# Mutations in a nanobody against TerB

An arginine on a helix of the Bacteroidota tellurite resistance protein TerB forms salt bridges with two acidic residues of the starting nanobody. Beyond it lies a mostly helical surface rich in nonpolar side chains. All structures and outcomes here come from computation, and none has been measured.

Target (possibly one domain of the protein): MNQNYQLGLLHLVHLLIGADGIIDIRELEALCKITADEKISDEVLRFFEETKSNKSEREIYDSGLEHLQLCSDQEKLKIFALLYCLSEIDGRVHVKEIRLLLYSINSAGIGFNDVVNYAKMNPSALS

Starting nanobody: QVQLQESGGGLVQPGGSLRLSCAASGLTEDLLLLGWFRQAPGKEREFVAMIPWGSSLSDYADSVKGRFTISRDNGKNTVYLQMDSLKPEDTAVYYCAARVVGDPFEPSESEILSWGQGTQVTVSS

Numbering runs sequentially along each chain, with no antibody scheme. Each variant mutates the incumbent, the best design so far, and is compared with it.

## Asp59Trp + Asp103Glu

For this variant, binding to the target probably stays about the same. In the incumbent, Asp59 (CDR2) hydrogen-bonds to the target's Val95 backbone, and Asp103 (CDR3) pairs with its Arg58. The variant has no reliable pose, so the tie is hard to interpret and the starting design stays.

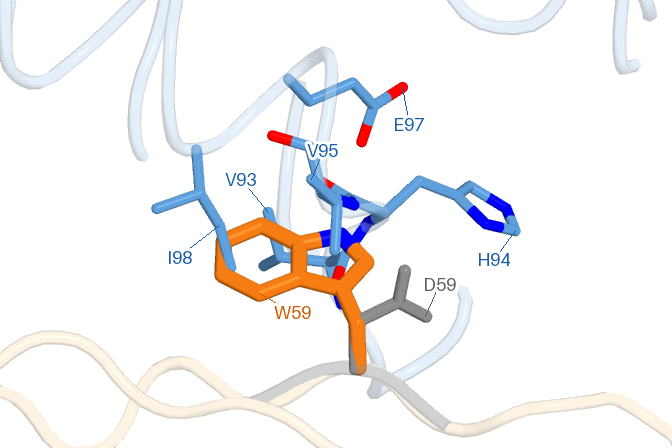
Asp59Trp, overlaid on the earlier pose near target His94 and Val95, with the old side chain gray, the new one orange and target residues blue. Here and below, any dashes link polar atoms that lie close in one sampled model; the text counts only contacts that most of the models share.

## Asp103Arg + Phe105Leu

Predicted recognition of the target is poorer. The incumbent's Phe105 rests against target Leu15, Glu57, Arg58, Tyr61 and Leu100. Leucine offers less surface, and an arginine at 103 might repel target Arg58, but no dependable pose confirms either idea.

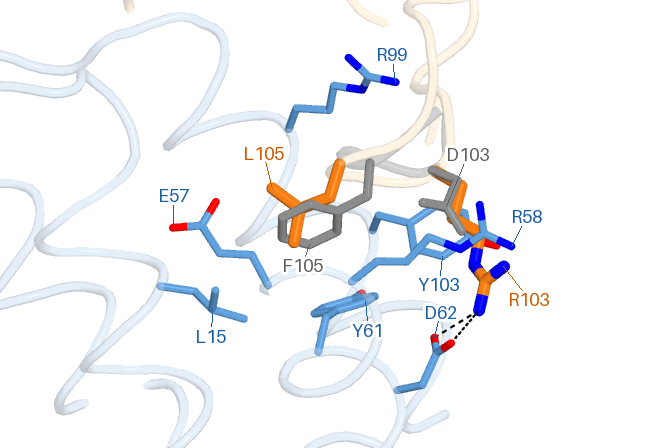
Asp103Arg and Phe105Leu near target Arg58, Tyr61 and Arg99.

## Ser56Gly + Asp103Glu

After these mutations, the binder is expected to lose affinity. Its Ser56 only grazes target Tyr84, and glutamate keeps the charge at 103 while extending its reach. The pose is uncertain, and since Asp103Glu also appears in the earlier tie, it cannot simply take the blame.

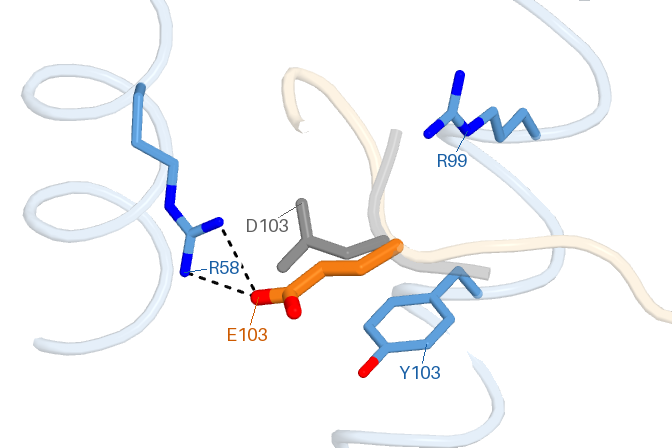
Asp103Glu beside target Arg58, Arg99 and Tyr103.

## Asp59Glu + Pro104Ile

Binding probably deteriorates. The incumbent's Pro104 lies against target Leu100 and Tyr103. Removing its ring may loosen CDR3, and the longer acid at 59 may miss the target's Val95 backbone, though the variant cannot be placed reliably.

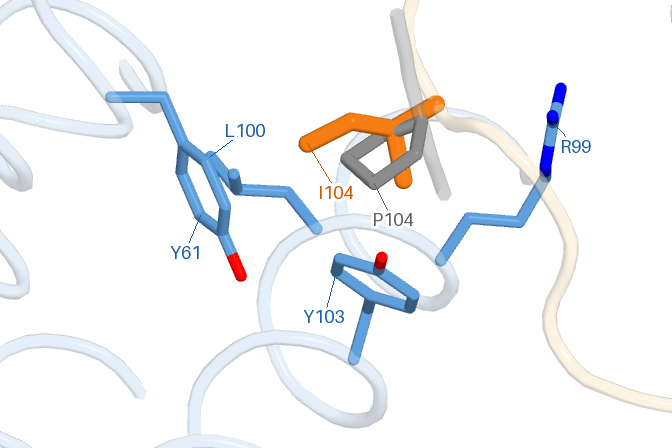
Pro104Ile near target Tyr61, Leu100 and Tyr103.

## Pro52Ala + Gly54Val

Predicted recognition is better. In CDR2, Gly54 scarcely reaches target Phe112, whereas valine packs against it. Ala52 gives up most of proline's contact with target Ile98 and Leu102. The added nonpolar packing may outweigh that loss, though neither mutation is tested alone. Both carry forward.

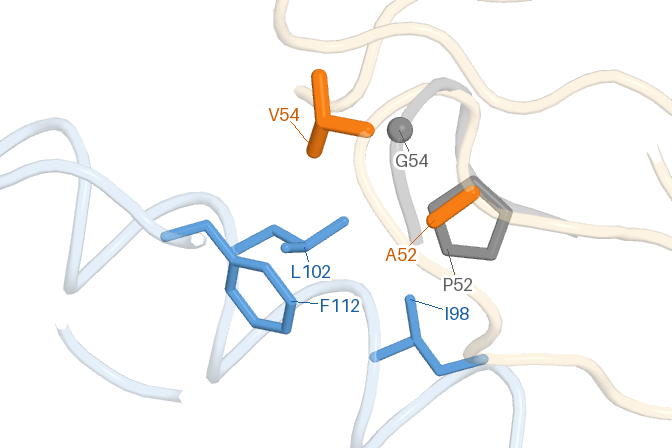
Pro52Ala and Gly54Val with target Ile98, Leu102 and Phe112.

## Leu31Asn + Val101Pro

The binder is expected to gain affinity. Asn31 in CDR1 largely releases leucine's hold on target Leu102 and Asn106, while the neighboring Asp30 gains hydrogen bonds to the backbone of target Phe112 and Asn113. Pro101 keeps valine's contacts with target Arg99 and Leu102. The new bonds and a stiffer CDR3 may both help, and this variant becomes the incumbent.

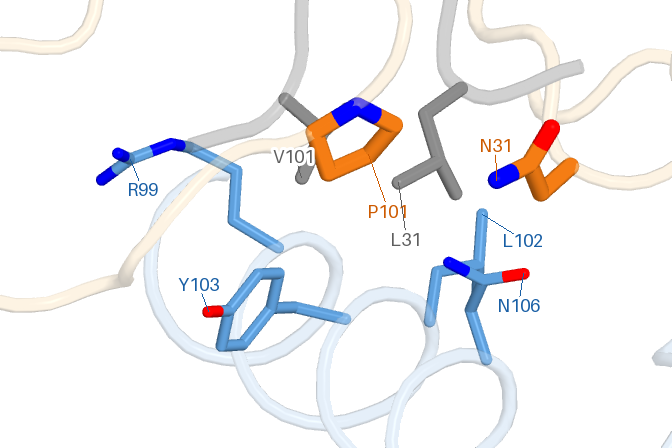
Leu31Asn and Val101Pro near target Arg99, Leu102 and Asn106.

## Leu33Val + Asp59Trp

Binding probably weakens. Leu33 in CDR1 covers target Ile98 and Leu102, but the shorter valine only brushes Leu102. Trp59 packs against target Val93 and Ile98 without aspartate's hydrogen bond to the Val95 backbone. The extra bulk apparently fails to make up for these losses.

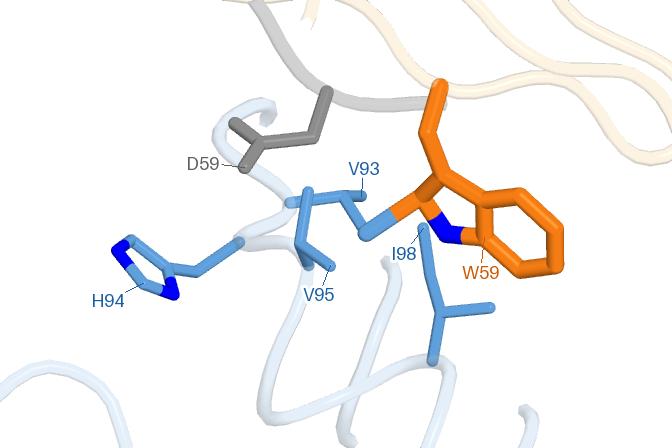
Asp59Trp beside target Val93, His94, Val95 and Ile98.

## Leu57Phe + Pro104Gly

Predicted recognition is far poorer, and no trustworthy pose emerges. The incumbent's Leu57 sits among target Tyr84, Ser87, Glu88 and Ile98, where a phenyl ring may not fit. Glycine at 104 removes the ring that meets target Tyr61, Leu100 and Tyr103, and may make CDR3 more flexible.

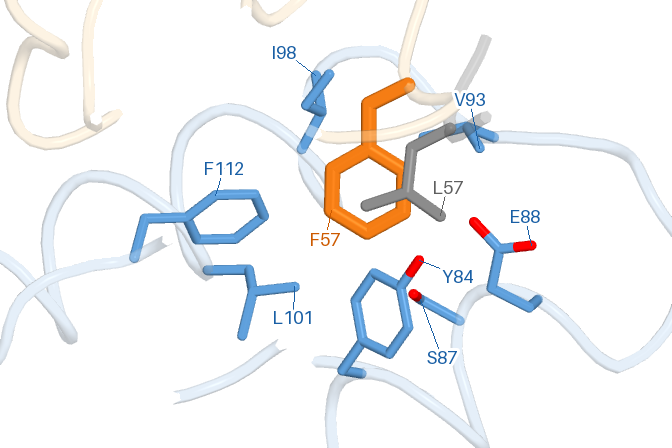
Leu57Phe among target Tyr84, Ser87, Glu88 and Ile98.

## Leu33Phe + Gly102Pro

A large loss in affinity is expected. Phe33 keeps target Leu102 but loses Ile98, and Pro102 in CDR3 makes little contact. The pose shifts: CDR1 gains hydrogen bonds, while the binder's Ser55 and Leu57 leave target Tyr84 and its Met50 leaves Val95. The lost CDR2 packing seems to matter more.

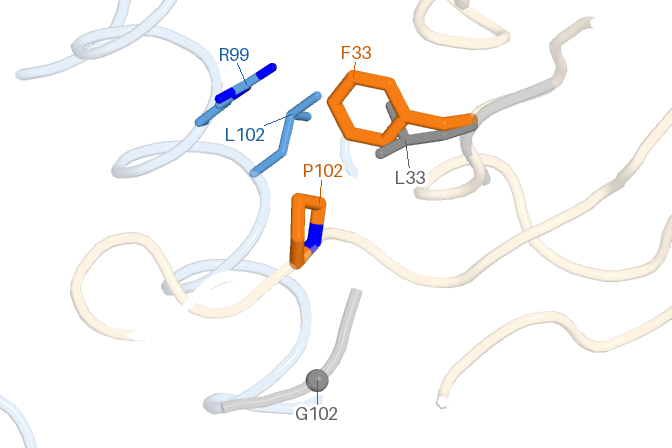
Leu33Phe and Gly102Pro near target Arg99 and Leu102, with the old binder overlaid on the new pose.

## Leu33Pro + Gly102Arg

Binding probably deteriorates sharply. Proline at 33 shortens the side chain that covers target Ile98 and Leu102 and may distort the strand, while Arg102 could bring positive charge near target Arg99. With the pose unresolved, both remain conjectures.

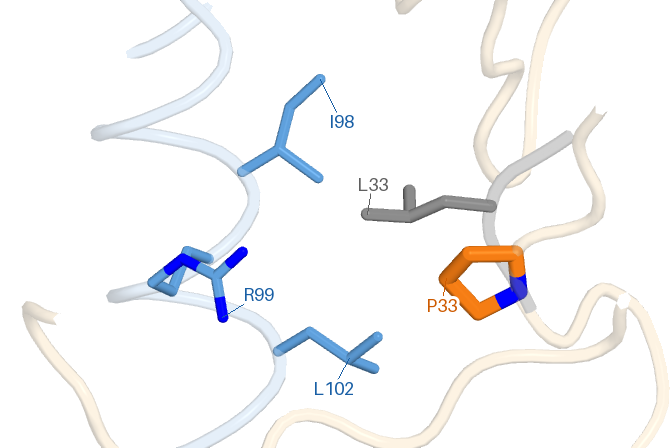
Leu33Pro near target Ile98, Arg99 and Leu102.

## Asp59Asn + Ser108Arg

Predicted recognition is poorer. Asn59 hydrogen-bonds to the backbone of target Val93 instead of Val95. In CDR3, Arg108 loses most of serine's contact with target Arg99, and the binder's Glu111 loses its salt bridge to that residue. Like charges may be unwelcome here, although the change at 59 could also contribute.

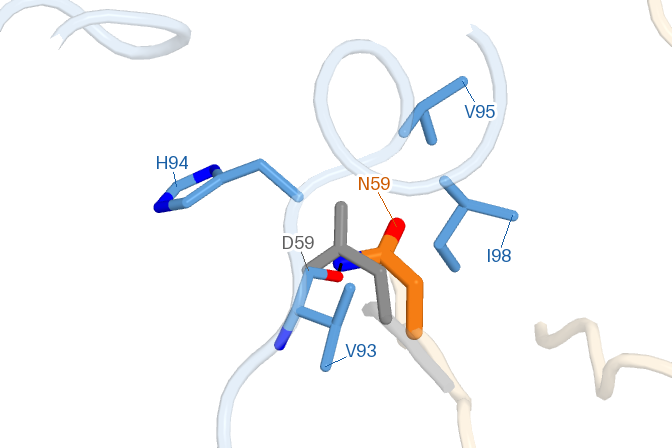
Asp59Asn beside target Val93, His94 and Val95.

## Asp30Pro + Gly102His

The binder is expected to lose affinity. Pro30 cannot make aspartate's hydrogen bonds to the backbone of target Phe112 and Asn113, and has no stable contact. His102, like glycine, only skims target Arg99 and Tyr103. New hydrogen bonds from the binder's Asn31 apparently do not compensate, and packing on target Tyr84, Val95 and Ile98 also thins.

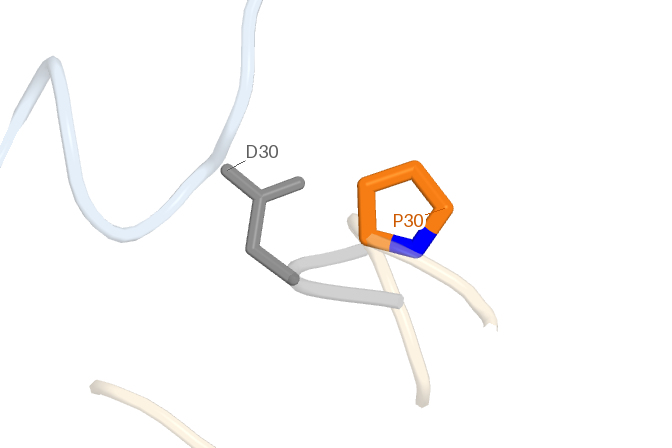
Asp30Pro, with the old binder overlaid on the new pose and no target residue close enough to draw.

## Val54Leu + Pro104Leu

Binding probably suffers greatly. The incumbent's Val54 fits against target Phe112 and Asn113, and its Pro104 against Tyr61, Leu100 and Tyr103. The variant has no credible pose, but as every replacement of Pro104 accompanies a loss, the ring's shape may matter more than nonpolar bulk.

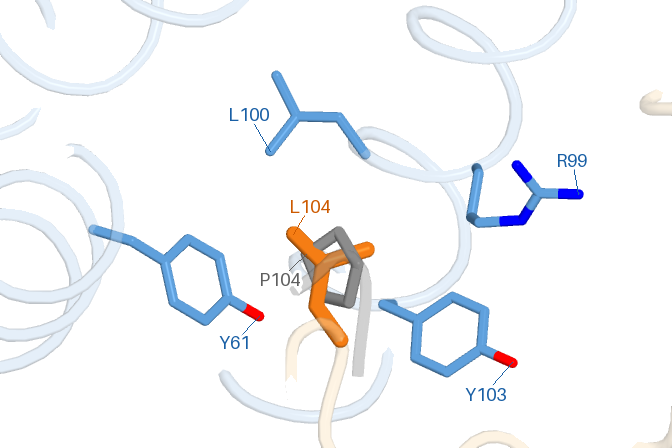
Pro104Leu near target Tyr61, Leu100 and Tyr103.

## Arg99Leu + Gly102Gln

Predicted recognition is better. The binder's Arg99, in CDR3, just grazes target Val95, and leucine makes no lasting contact. Gln102 stays as peripheral as glycine. Elsewhere, packing is gained on target Val93, Arg99 and Gly111 and lost on Ser87, Leu102 and Asn113. These contacts do not clearly explain the gain. Both mutations join the incumbent.

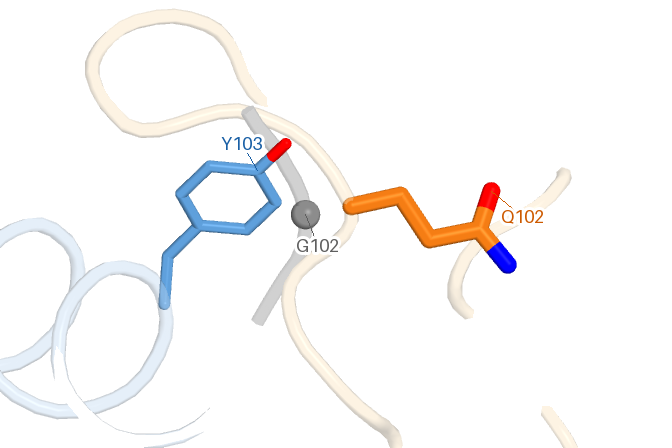
Gly102Gln beside target Tyr103.

## Ser56Ala + Asp59Thr

Affinity is expected to roughly match the incumbent's. Ala56 loses serine's hydrogen bond to target Glu88. Thr59 keeps the bond to the target's Val95 backbone, adds one to Val93 and packs against Ile98. The gains and losses may cancel, and the incumbent stays.

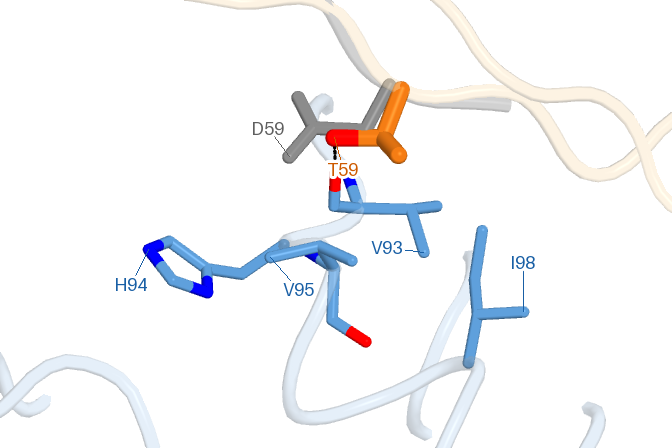
Asp59Thr with target Val93, Val95 and Ile98.

## Ser58Lys + Gln102Phe

Binding probably deteriorates a great deal. Old and new side chains alike make only glancing contact, position 58 with target Val93 and Ile98, and position 102 with target Arg99 and Tyr103. The binder's Pro104 leaves target Tyr61 and its Pro107 leaves Arg99, but other contacts form, so the size of the drop is unexplained.

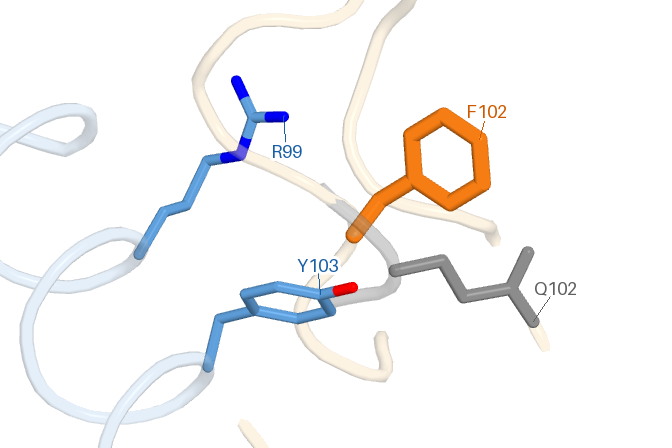
Gln102Phe beside target Arg99 and Tyr103.

## Asp30Thr + Phe105Trp

Predicted recognition is poorer. Thr30 loses aspartate's hydrogen bonds to the backbone of target Phe112 and Asn113. Trp105 keeps target Glu57, Arg58 and Tyr61 and adds Leu100, yet packing on Tyr84, Val95 and Leu102 recedes. As with Asp30Pro, the binder's Asn31 gains hydrogen bonds that seem a poor substitute.

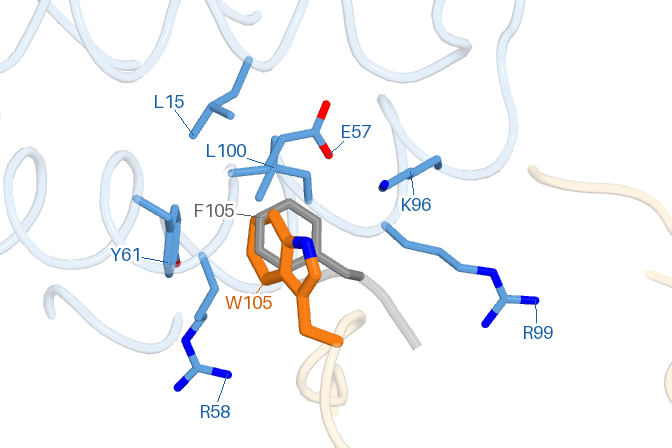
Phe105Trp among target Glu57, Arg58, Tyr61 and Leu100.

## The resulting design

The best design carries Leu31Asn + Pro52Ala + Gly54Val + Arg99Leu + Val101Pro + Gly102Gln. It is predicted to bind far better than the start, with moderate confidence in the modelled interface.

Sequence: QVQLQESGGGLVQPGGSLRLSCAASGLTEDNLLLGWFRQAPGKEREFVAMIAWVSSLSDYADSVKGRFTISRDNGKNTVYLQMDSLKPEDTAVYYCAALVPQDPFEPSESEILSWGQGTQVTVSS

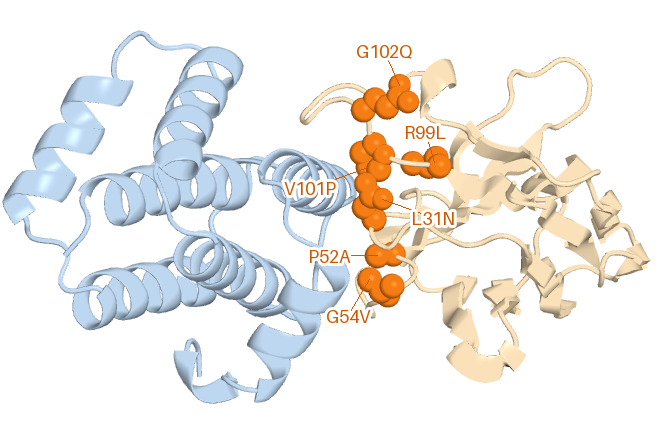
The final complex, with the target pale blue, the binder pale orange and side chains that differ from the start as orange spheres.

## What TerB wants from a binder

Because mutations come in pairs, preferences at single positions are inferences. The predictions favor acidic partners for the target's arginines: binder Asp103 for Arg58 and Glu111 for Arg99. Alongside them, binder Pro104 and Phe105 lay rings against target Tyr61.

The target's nonpolar surface favors aliphatic side chains of moderate size, with binder Leu33 on Leu102, Met50 on Val95, Val54 on Phe112 and Leu57 between Tyr84 and Ile98. Exposed target backbone favors short hydrogen-bonding groups: binder Asp30 at Phe112 and Asn113, and Asp59, or perhaps threonine, at Val95.

The predictions argue against replacing the binder's Asp30, Leu33 or Pro104, and against arginine at 102, 103 or 108. Larger aromatic residues at 33, 57, 102 and 105 appear only in variants that fare worse, and new CDR1 hydrogen bonds seem not to pay when CDR2 loses its packing on target Tyr84 and Val95.